Q: One alanine in a target helix has several antibody residues gathered around it. It belongs to a bacterial YCII-related domain-containing protein, and the binder is an antibody Fv.

Target: MNEYALIMRHEDGTKIASPEQMQIWMKQTMDWIGSIAAQNKFVSGTGLPFDDALVVHSNNMVTNGPFGEIKETIGGFVIVKAESAHEAAEFAKGCPVLQGEGNTMEVRRIAKNDGTHQKFKRPL

Starting heavy and light chains: VH: EVQLVQSGAEVKKPGSSVKVSCKASGGTFSRRIYSWVRQAPGQGLEWMGGYLPVSDTANYAQKFQGRVTITADESTSTAYMELSSLRSEDTAVYYCARKPPLKKWLGYPDEDDGEYWGQGTLVTVSS VL: DIQMTQSPSSLSASVGDRVTITCRASQSISSDLNWYQQKPGKAPKLLIYDASSLESGVPSRFSGSGSGTDFTLTISSLQPEDFATYYCQQTYDLPDTFGQGTKLEIK

Computed backbone of the complex, before any changes:
């Protein structure tokens, strides 16, 4: 069993929706996470707000973030357990972020802590 | 205050079915996982299955696959576990448990964050 | 299914003693392990989740440690109310299997 990051890419919801609509999306996202947790496949996750974001470049220049064009910016991620990237992708299909045209969920395998990679703490 | 109250003890004949209820009061019903765990007399705990009402997601231990059905009725805030084709070795206390919510995620506040268990329901299977 | 093996199966101890109970998984379960306390005629009570996190309202004399396959529940100074049966449970992969239990008795 491996761990996979499900990376949400979308535009800033605070620029396109009311606070009430944002609460609806939040509840839908929590329900989706709950369905994964009911299968013991949820590990962790967080949203990444679009404010208070910077990009540091290789020349040490700092520019306003977040990085990426509209709908290509990372807005959050969820970490799941799965036997393969295809299984992880099936979980990703349920994410409410995919209701928005042009939004994506990128599936990436997380390196195991076997002495070759830094282990990430789970926030749960 | 969250409470899980289960239906009363039952005596059943082999080959019949039993349906145990678990009524939740206080807190959120549909967005929590309800697990069912049994304990035969003098024995340890055995996980039977879990159910999430909001997504209608059910998972069962392979041992009970085909015999157990876990459901819920949102209008009455009641979870149910039905076990069919009863045998004498199904004699046990049956517990329902509500798992805690996922904490700290997405900044969503939650007013009840503990794990809660029902009082247990004794099911006796004898001829 | 992931098998959970507890040791010892029973234990006699006195008030004030330090007690350790161990739990071994048949495969790595990361830190996805809970500890429960059960008194006769009562439902189990969650003490420790995620191997080492203390459930709200549980006394600090209870602690958990371990990851991978080997886990330990420690009671630093036994109190009269701690005499019970203790179970570990893995939540790494379904079904959520329990250990066979450890009965802690008054000496």
């Amino acid at each position: 069993m491996n761990e996979y990051a499900l990376i949400m890419r979308h535009e800033d919801g605070t620029k396109i929706a009311s606070p009430e609509q944002m609460q609806i999306w939040m509840k839908q996202t929590m329900d989706w996470i709950g369905s994964i947790a009911a299968q013991n496949k949820f590990v962790s996750g967080t949203g990444l707000p679009f404010d208070d974001a910077l990009v540091v470049h290789s020349n040490n220049m700092v520019t306003n973030g977040p990085f990426g064009e509209i709908k290509e910016t990372i807005g959050g991620f969820v970490i799941v357990k799965a036997e393969s990237a295809h299984e992880a992708a099936e979980f990703a299909k349920g994410c409410p972020v995919l209701q928005g045209e042009g939004n994506t969920m990128e599936v990436r395998r997380i390196a195991k802590n076997d002495g070759t990679h830094q282990k990430f703490k789970r926030p749960l | 205050e969250v409470q899980l109250v289960q239906s009363g003890a039952e005596v059943k004949k082999p080959g019949s079915s039993v349906k145990v209820s678990c009524k939740a009061s206080g807190g959120t019903f549909s967005r929590r996982i309800y697990s069912w765990v049994r304990q035969a007399p003098g024995q340890g705990l055995e996980w039977m299955g879990g159910y999430l009402p909001v997504s209608d997601t059910a998972n069962y231990a392979q041992k009970f696959q085909g015999r157990v059905t876990i459901t819920a009725d949102e209008s009455t805030s009641t979870a149910y576990m039905e076990l069919s084709s009863l045998r004498s070795e199904d004699t046990a206390v049956y517990y329902c448990a509500r798992k805690p919510p996922l904490k700290k995620w997405l900044g969503y506040p939650d007013e009840d964050d503990g794990e809660y268990w029902g009082q247990g329901t004794l099911v006796t299977v004898s001829s | 299914d992931i098998q959970m093996t507890q040791s010892p199966s029973s234990l006699s101890a006195s008030v004030g003693d330090r007690v350790t109970i161990t739990c071994r998984a048949s495969q790595s379960i990361s830190s996805d392990l809970n500890w429960y306390q059960q008194k006769p005629g009562k439902a189990p009570k969650l003490l420790i989740y995620d191997a080492s996190s203390l459930e709200s309202g549980v006394p600090s004399r209870f602690s958990g440690s371990g990851s991978g396959t080997d886990f330990t529940l420690t009671i630093s100074s036994l109190q009269p109310e701690d005499f019970a049966t203790y179970y570990c449970q893995q939540t790494y992969d379904l079904p959520d299997t329990f250990g066979q239990g450890t009965k802690l008795e008054i000496k």

How do they meet?

A: Numbering each chain sequentially, that is target Ala38, touched by heavy Ile33, Leu52 and Asn59. The light chain reaches target Gln39, Asn40 and Lys81. All structures and outcomes here are computed rather than measured, with each effect drawn from comparing predicted interfaces. Each step is judged against the baseline, the best design so far.

Q: Do light Asp32Glu and Leu94Gln strengthen the predicted hold on the target?

A: Yes, predicted binding strengthens, and both enter the baseline. Light Glu32 keeps the salt bridge to target Lys81. Light Gln94 lies against target Gln39 and Asn40 as leucine does, but its amide adds a hydrogen bond to the Ala38 backbone. That may help, though neither swap is tested alone.

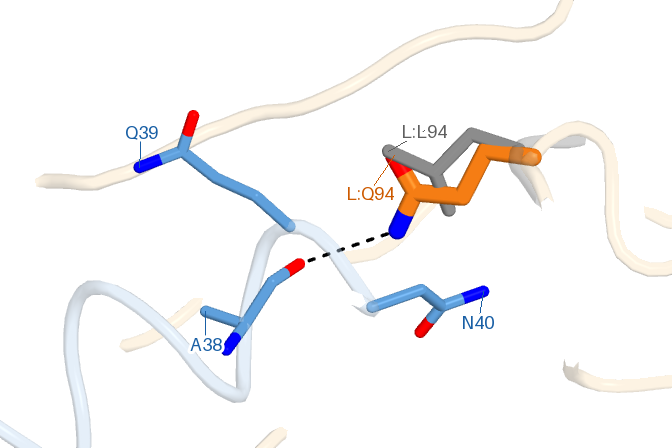
Light Leu94Gln, old side chain gray and new orange, with target Ala38, Gln39 and Asn40 in blue. In every panel, a dashed line is a polar contact in that particular model; the text goes by what most predictions agree on, which may be fewer bonds.

Q: With heavy Arg31Ile and Tyr108Leu, should we expect improvement?

A: No, expect a steep decline, with no reliable placement on the target. Heavy Arg31 forms a salt bridge with target Asp31, which isoleucine cannot do. That is a plausible cause, but heavy Tyr108 may matter too, despite lacking a steady contact in this baseline.

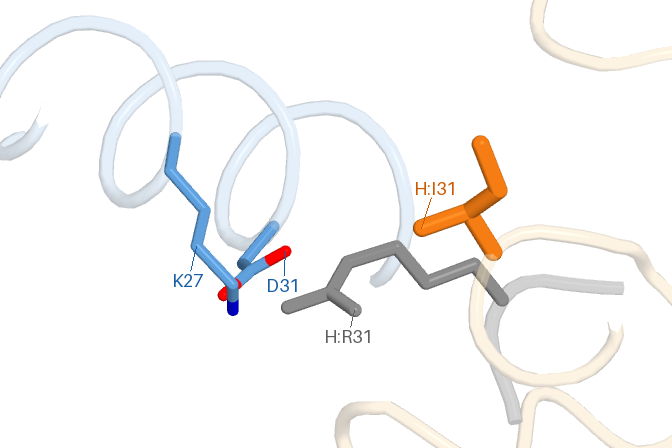
Heavy Arg31Ile with target Lys27 and Asp31.

Q: Is the variant with heavy Ile33Gly and light Asp50Leu predicted to bind worse?

A: Yes, far worse, and its binding position is uncertain. Glycine removes the heavy side chain resting on target Ala38, probably leaving a gap. Light Asp50 has no consistent target partner, though its swap could contribute.

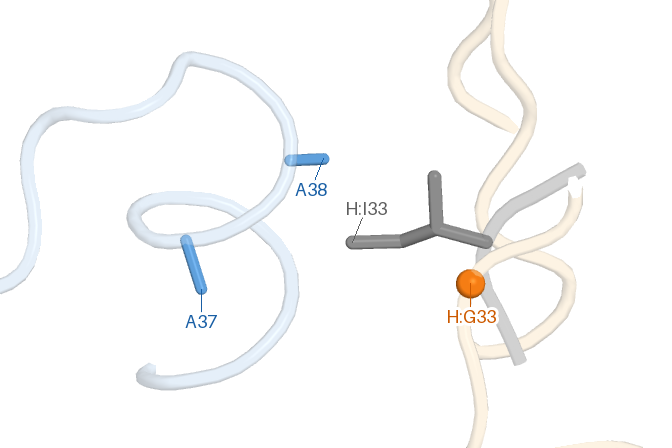
Heavy Ile33Gly with target Ala37 and Ala38.

Q: Do heavy Gly107Val and light Glu32Tyr tighten the modelled grip?

A: No, modelled binding gets much weaker, with no convincing docking. Tyrosine cannot replace the charge pairing of light Glu32 with target Lys81. Heavy Gly107 makes no regular contact, but valine might strain its loop, CDR-H3.

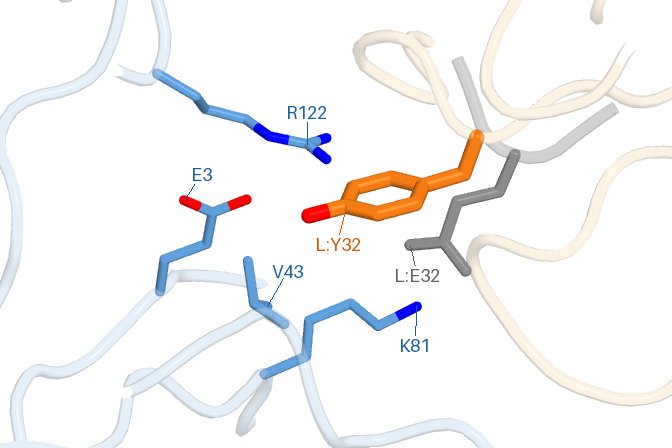
Light Glu32Tyr with target Glu3, Val43, Lys81 and Arg122.

Q: If we introduce heavy Asn59Met, should we expect a better binder?

A: No, expect no meaningful change, so the baseline stands. This CDR-H2 position trades a hydrogen bond to the target Ala38 backbone for packing against that residue, while still touching Gln39. The loss and gain may cancel.

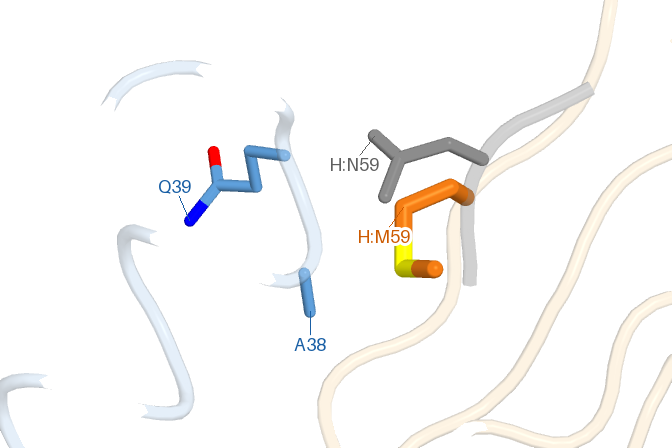
Heavy Asn59Met with target Ala38 and Gln39.

Q: Are heavy Tyr108Asp and light Asp96Ser expected to weaken binding?

A: Yes, greatly, and the predicted complex becomes unreliable. Light Asp96 hydrogen-bonds to target Asn40, which the shorter serine may not reach. Heavy Tyr108 has no stable contact to lose, so any harm from that swap is harder to explain.

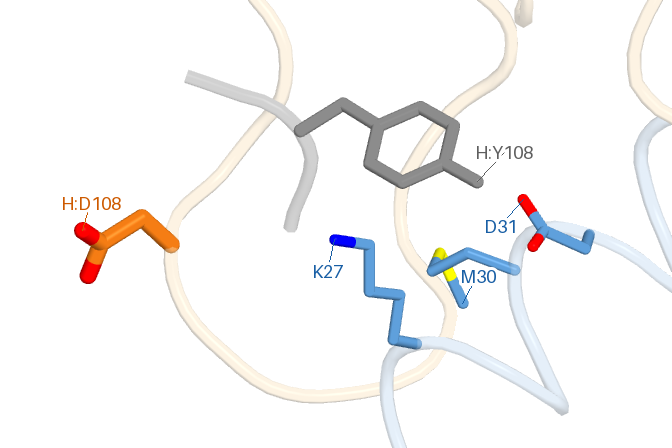
Heavy Tyr108Asp, overlaid on the baseline pose, with target Lys27, Met30 and Asp31.

Q: Does light Tyr92Gln strengthen predicted binding?

A: No, predicted binding is far weaker, and no trustworthy arrangement emerges. This CDR-L3 tyrosine leans on target Met1 and Lys81 and makes a backbone hydrogen bond to Lys81. Glutamine has the same backbone, so the missing ring is the likely problem.

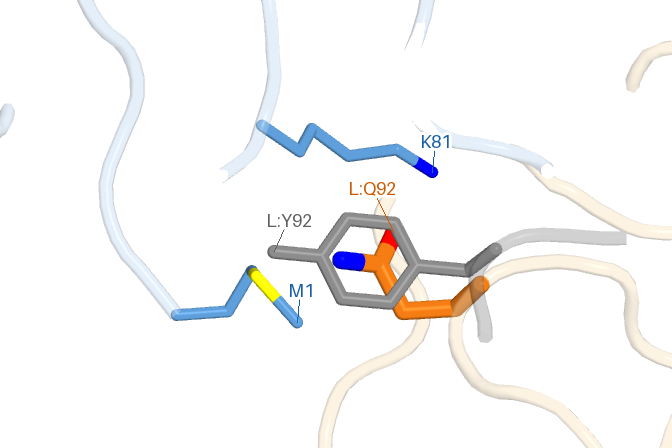
Light Tyr92Gln with target Met1 and Lys81.

Q: Should we expect light Ser30Gln to improve things?

A: No, expect much the same, and serine stays. It has no lasting target contact, and the longer glutamine only grazes target Glu3, apparently too lightly to matter.

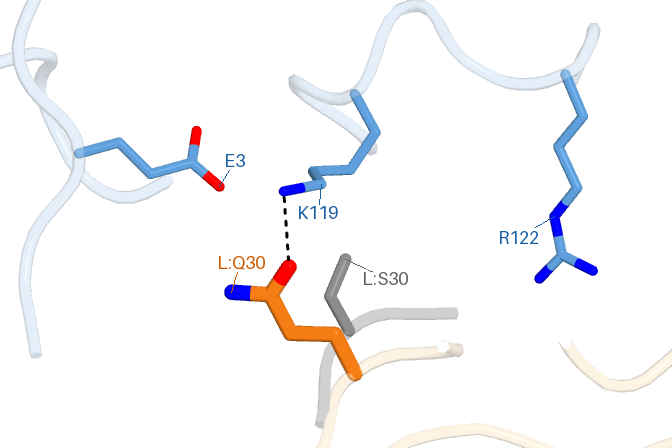
Light Ser30Gln with target Glu3, Lys119 and Arg122.

Q: Is the heavy Leu106Gly variant predicted to bind worse?

A: No, about equally, though the swap is not kept. Leucine touches target Met30 and glycine loses that contact, suggesting that this hydrophobic pairing contributes little.

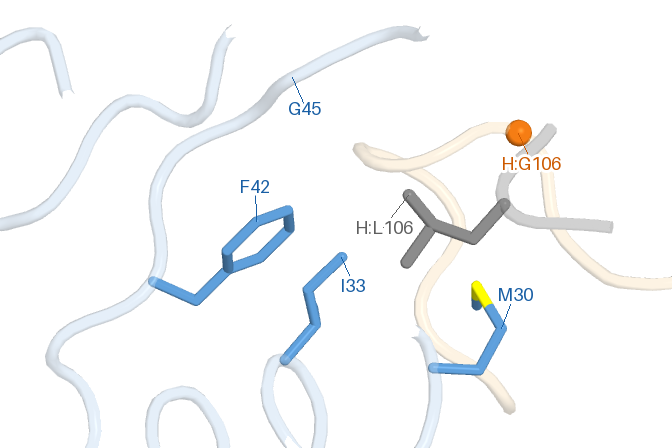
Heavy Leu106Gly with target Met30, Ile33, Phe42 and Gly45.

Q: Does light Tyr92Arg give a firmer computed hold?

A: No, computed binding weakens. Arginine preserves the backbone hydrogen bond and packing with target Lys81, but loses target Met1. It also sets a positive charge beside that lysine, which probably repels it.

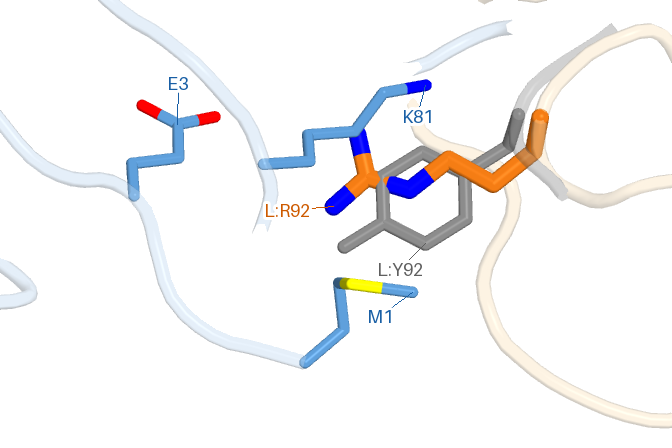
Light Tyr92Arg with target Met1, Glu3 and Lys81.

Q: If a step pairs light Ser31Gly with light Tyr92Arg, should we expect improvement?

A: No, expect a decline. Light Arg92 now forms a salt bridge with target Glu3, seemingly too little compensation for losing Met1 and sitting by the like-charged Lys81. Light position 31 has no steady contact either way.

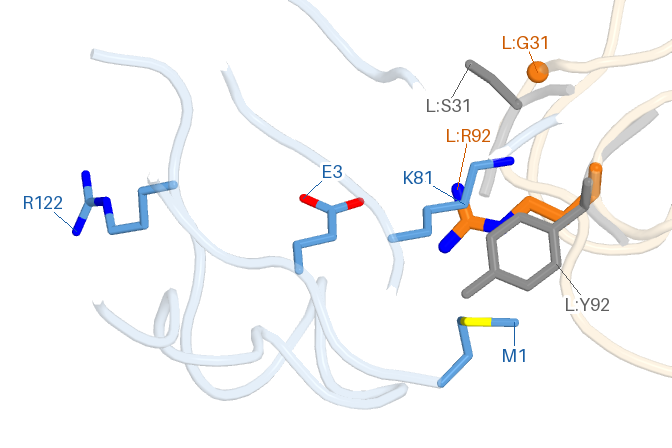
Light Tyr92Arg and Ser31Gly with target Met1, Glu3, Lys81 and Arg122.

Q: Is the variant with light Ser30Glu and Thr91Asp expected to bind worse?

A: Yes, the prediction is worse. Light Glu30 brings a negative charge near target Glu3. Light Asp91 retains the backbone hydrogen bond to target Asn40, but its charge gains no target partner. Either could be costly.

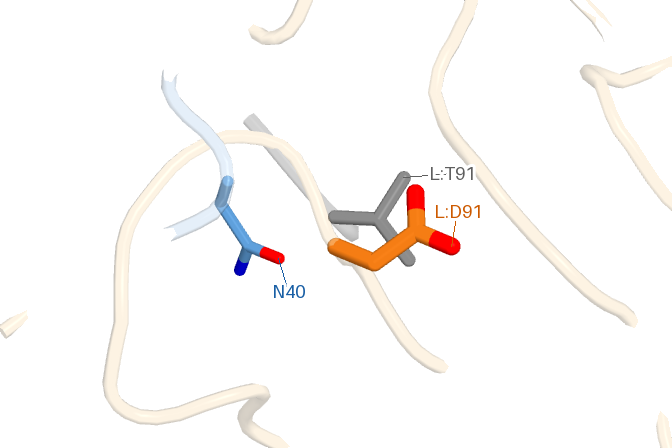
Light Thr91Asp with target Asn40.

Q: Does heavy Pro100Asn strengthen the modelled hold?

A: Yes, modelled binding strengthens, and the swap joins the baseline. Neither residue steadily touches the target, so the effect looks indirect, perhaps from freeing CDR-H3 of a rigid proline. The binder shifts: heavy Trp105 gains a hydrogen bond to the target Val43 backbone, heavy Leu102 exchanges target Ala37 for Gly34, and heavy Leu52 leaves Gly34.

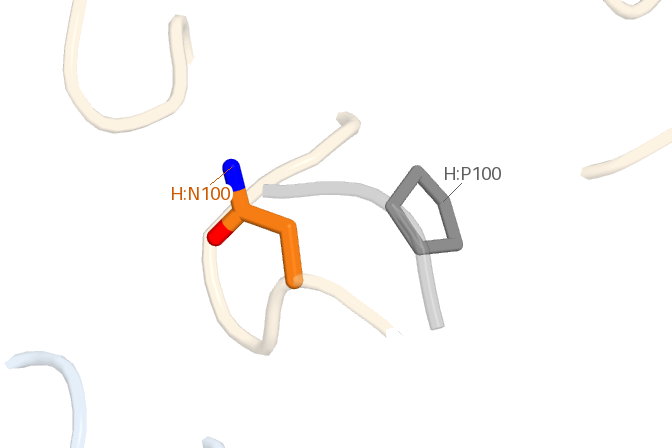
Heavy Pro100Asn, with no target residue near enough to draw.

Q: With heavy Leu52Asp and Leu102Ser, should we expect a gain?

A: No, expect a large decline. Heavy Asp52 still meets target Ala38, putting charge against a methyl group. Heavy Ser102 gives up target Ile33 and Gly34 and merely brushes Met30. The binder moves, and heavy Trp105 loses target Phe42 and Val43. Both swaps plausibly spoil a nonpolar fit.

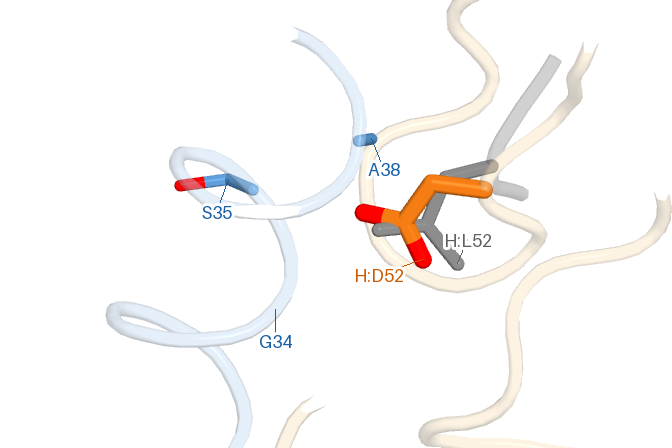
Heavy Leu52Asp with target Gly34, Ser35 and Ala38.

Q: Is the heavy Leu52Val variant predicted to bind worse?

A: Yes, worse. Valine still contacts target Ala38, and heavy Pro101 joins it, but heavy Thr57 loses target Gln39. The contacts give no clear explanation, though leucine's longer reach may fit better.

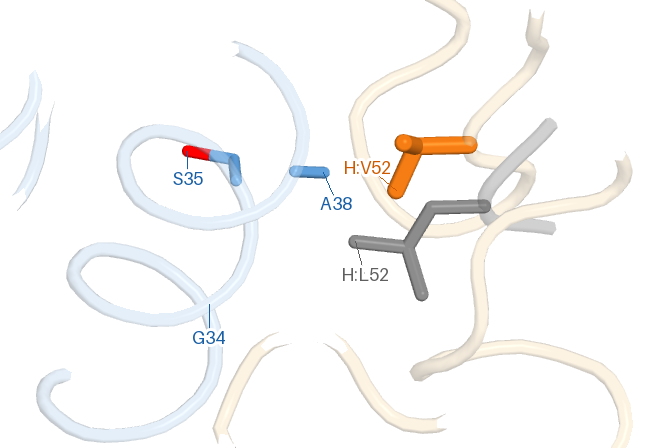
Heavy Leu52Val with target Gly34, Ser35 and Ala38.

Q: Do heavy Asn59Met and light Thr91Val strengthen predicted binding?

A: Yes, it is predicted to strengthen, and both are kept. Heavy Asn59 only skims target Ala38 and Gln39 in this baseline, whereas methionine settles against both. Light Val91 keeps the backbone hydrogen bond to target Asn40, and heavy Pro101 gains contact with Ala38. Methionine alone is neutral on the earlier baseline, so the gain could reflect valine, the shifted pose or the combination.

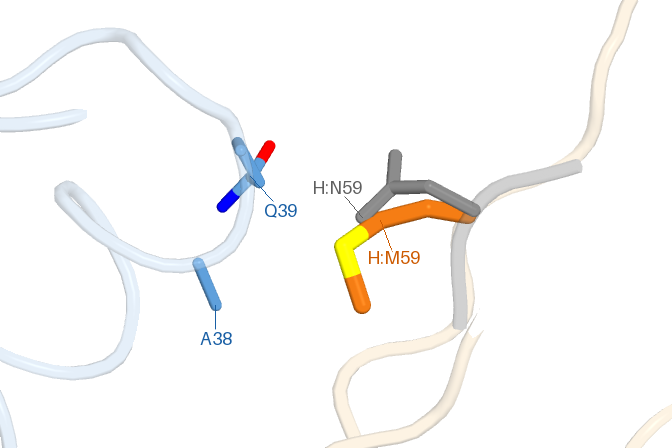
Heavy Asn59Met with target Ala38 and Gln39.

Q: Which design comes out best overall?

A: The one carrying heavy Asn59Met and Pro100Asn with light Asp32Glu, Thr91Val and Leu94Gln. It is predicted to be far better than the start, with moderate confidence in its interface.

Final design: VH: EVQLVQSGAEVKKPGSSVKVSCKASGGTFSRRIYSWVRQAPGQGLEWMGGYLPVSDTAMYAQKFQGRVTITADESTSTAYMELSSLRSEDTAVYYCARKNPLKKWLGYPDEDDGEYWGQGTLVTVSS VL: DIQMTQSPSSLSASVGDRVTITCRASQSISSELNWYQQKPGKAPKLLIYDASSLESGVPSRFSGSGSGTDFTLTISSLQPEDFATYYCQQVYDQPDTFGQGTKLEIK

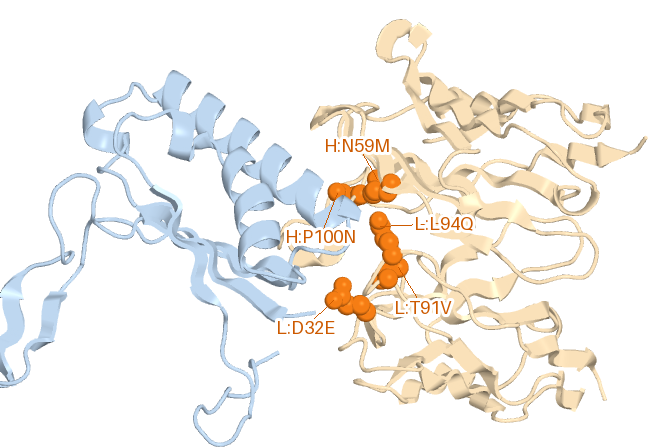
The final complex, with the target pale blue, the binder pale orange and side chains changed from the start as orange spheres.

Q: What does this target want from a binder?

A: The predictions favor nonpolar cover for the target helix from Ile33 to Gln39, supplied by heavy Ile33, Leu52, Met59 and Leu102. They favor hydrogen bonds from light Gln94 to the target Ala38 backbone, and from light Asp96 and the Val91 backbone to target Asn40. Target Lys81 suits an acid at light 32 and tyrosine at light 92, while target Asp31 pairs with heavy Arg31. Away from direct contact, asparagine beats proline at heavy 100.

They argue against shortening heavy Leu52, putting polar residues in place of the leucines on the helix, removing the salt bridges, or placing like charges beside target Lys81 or Glu3. The preferences at light 92 and heavy 52 and 100 rest on single swaps; the others are inferred from paired swaps and contacts.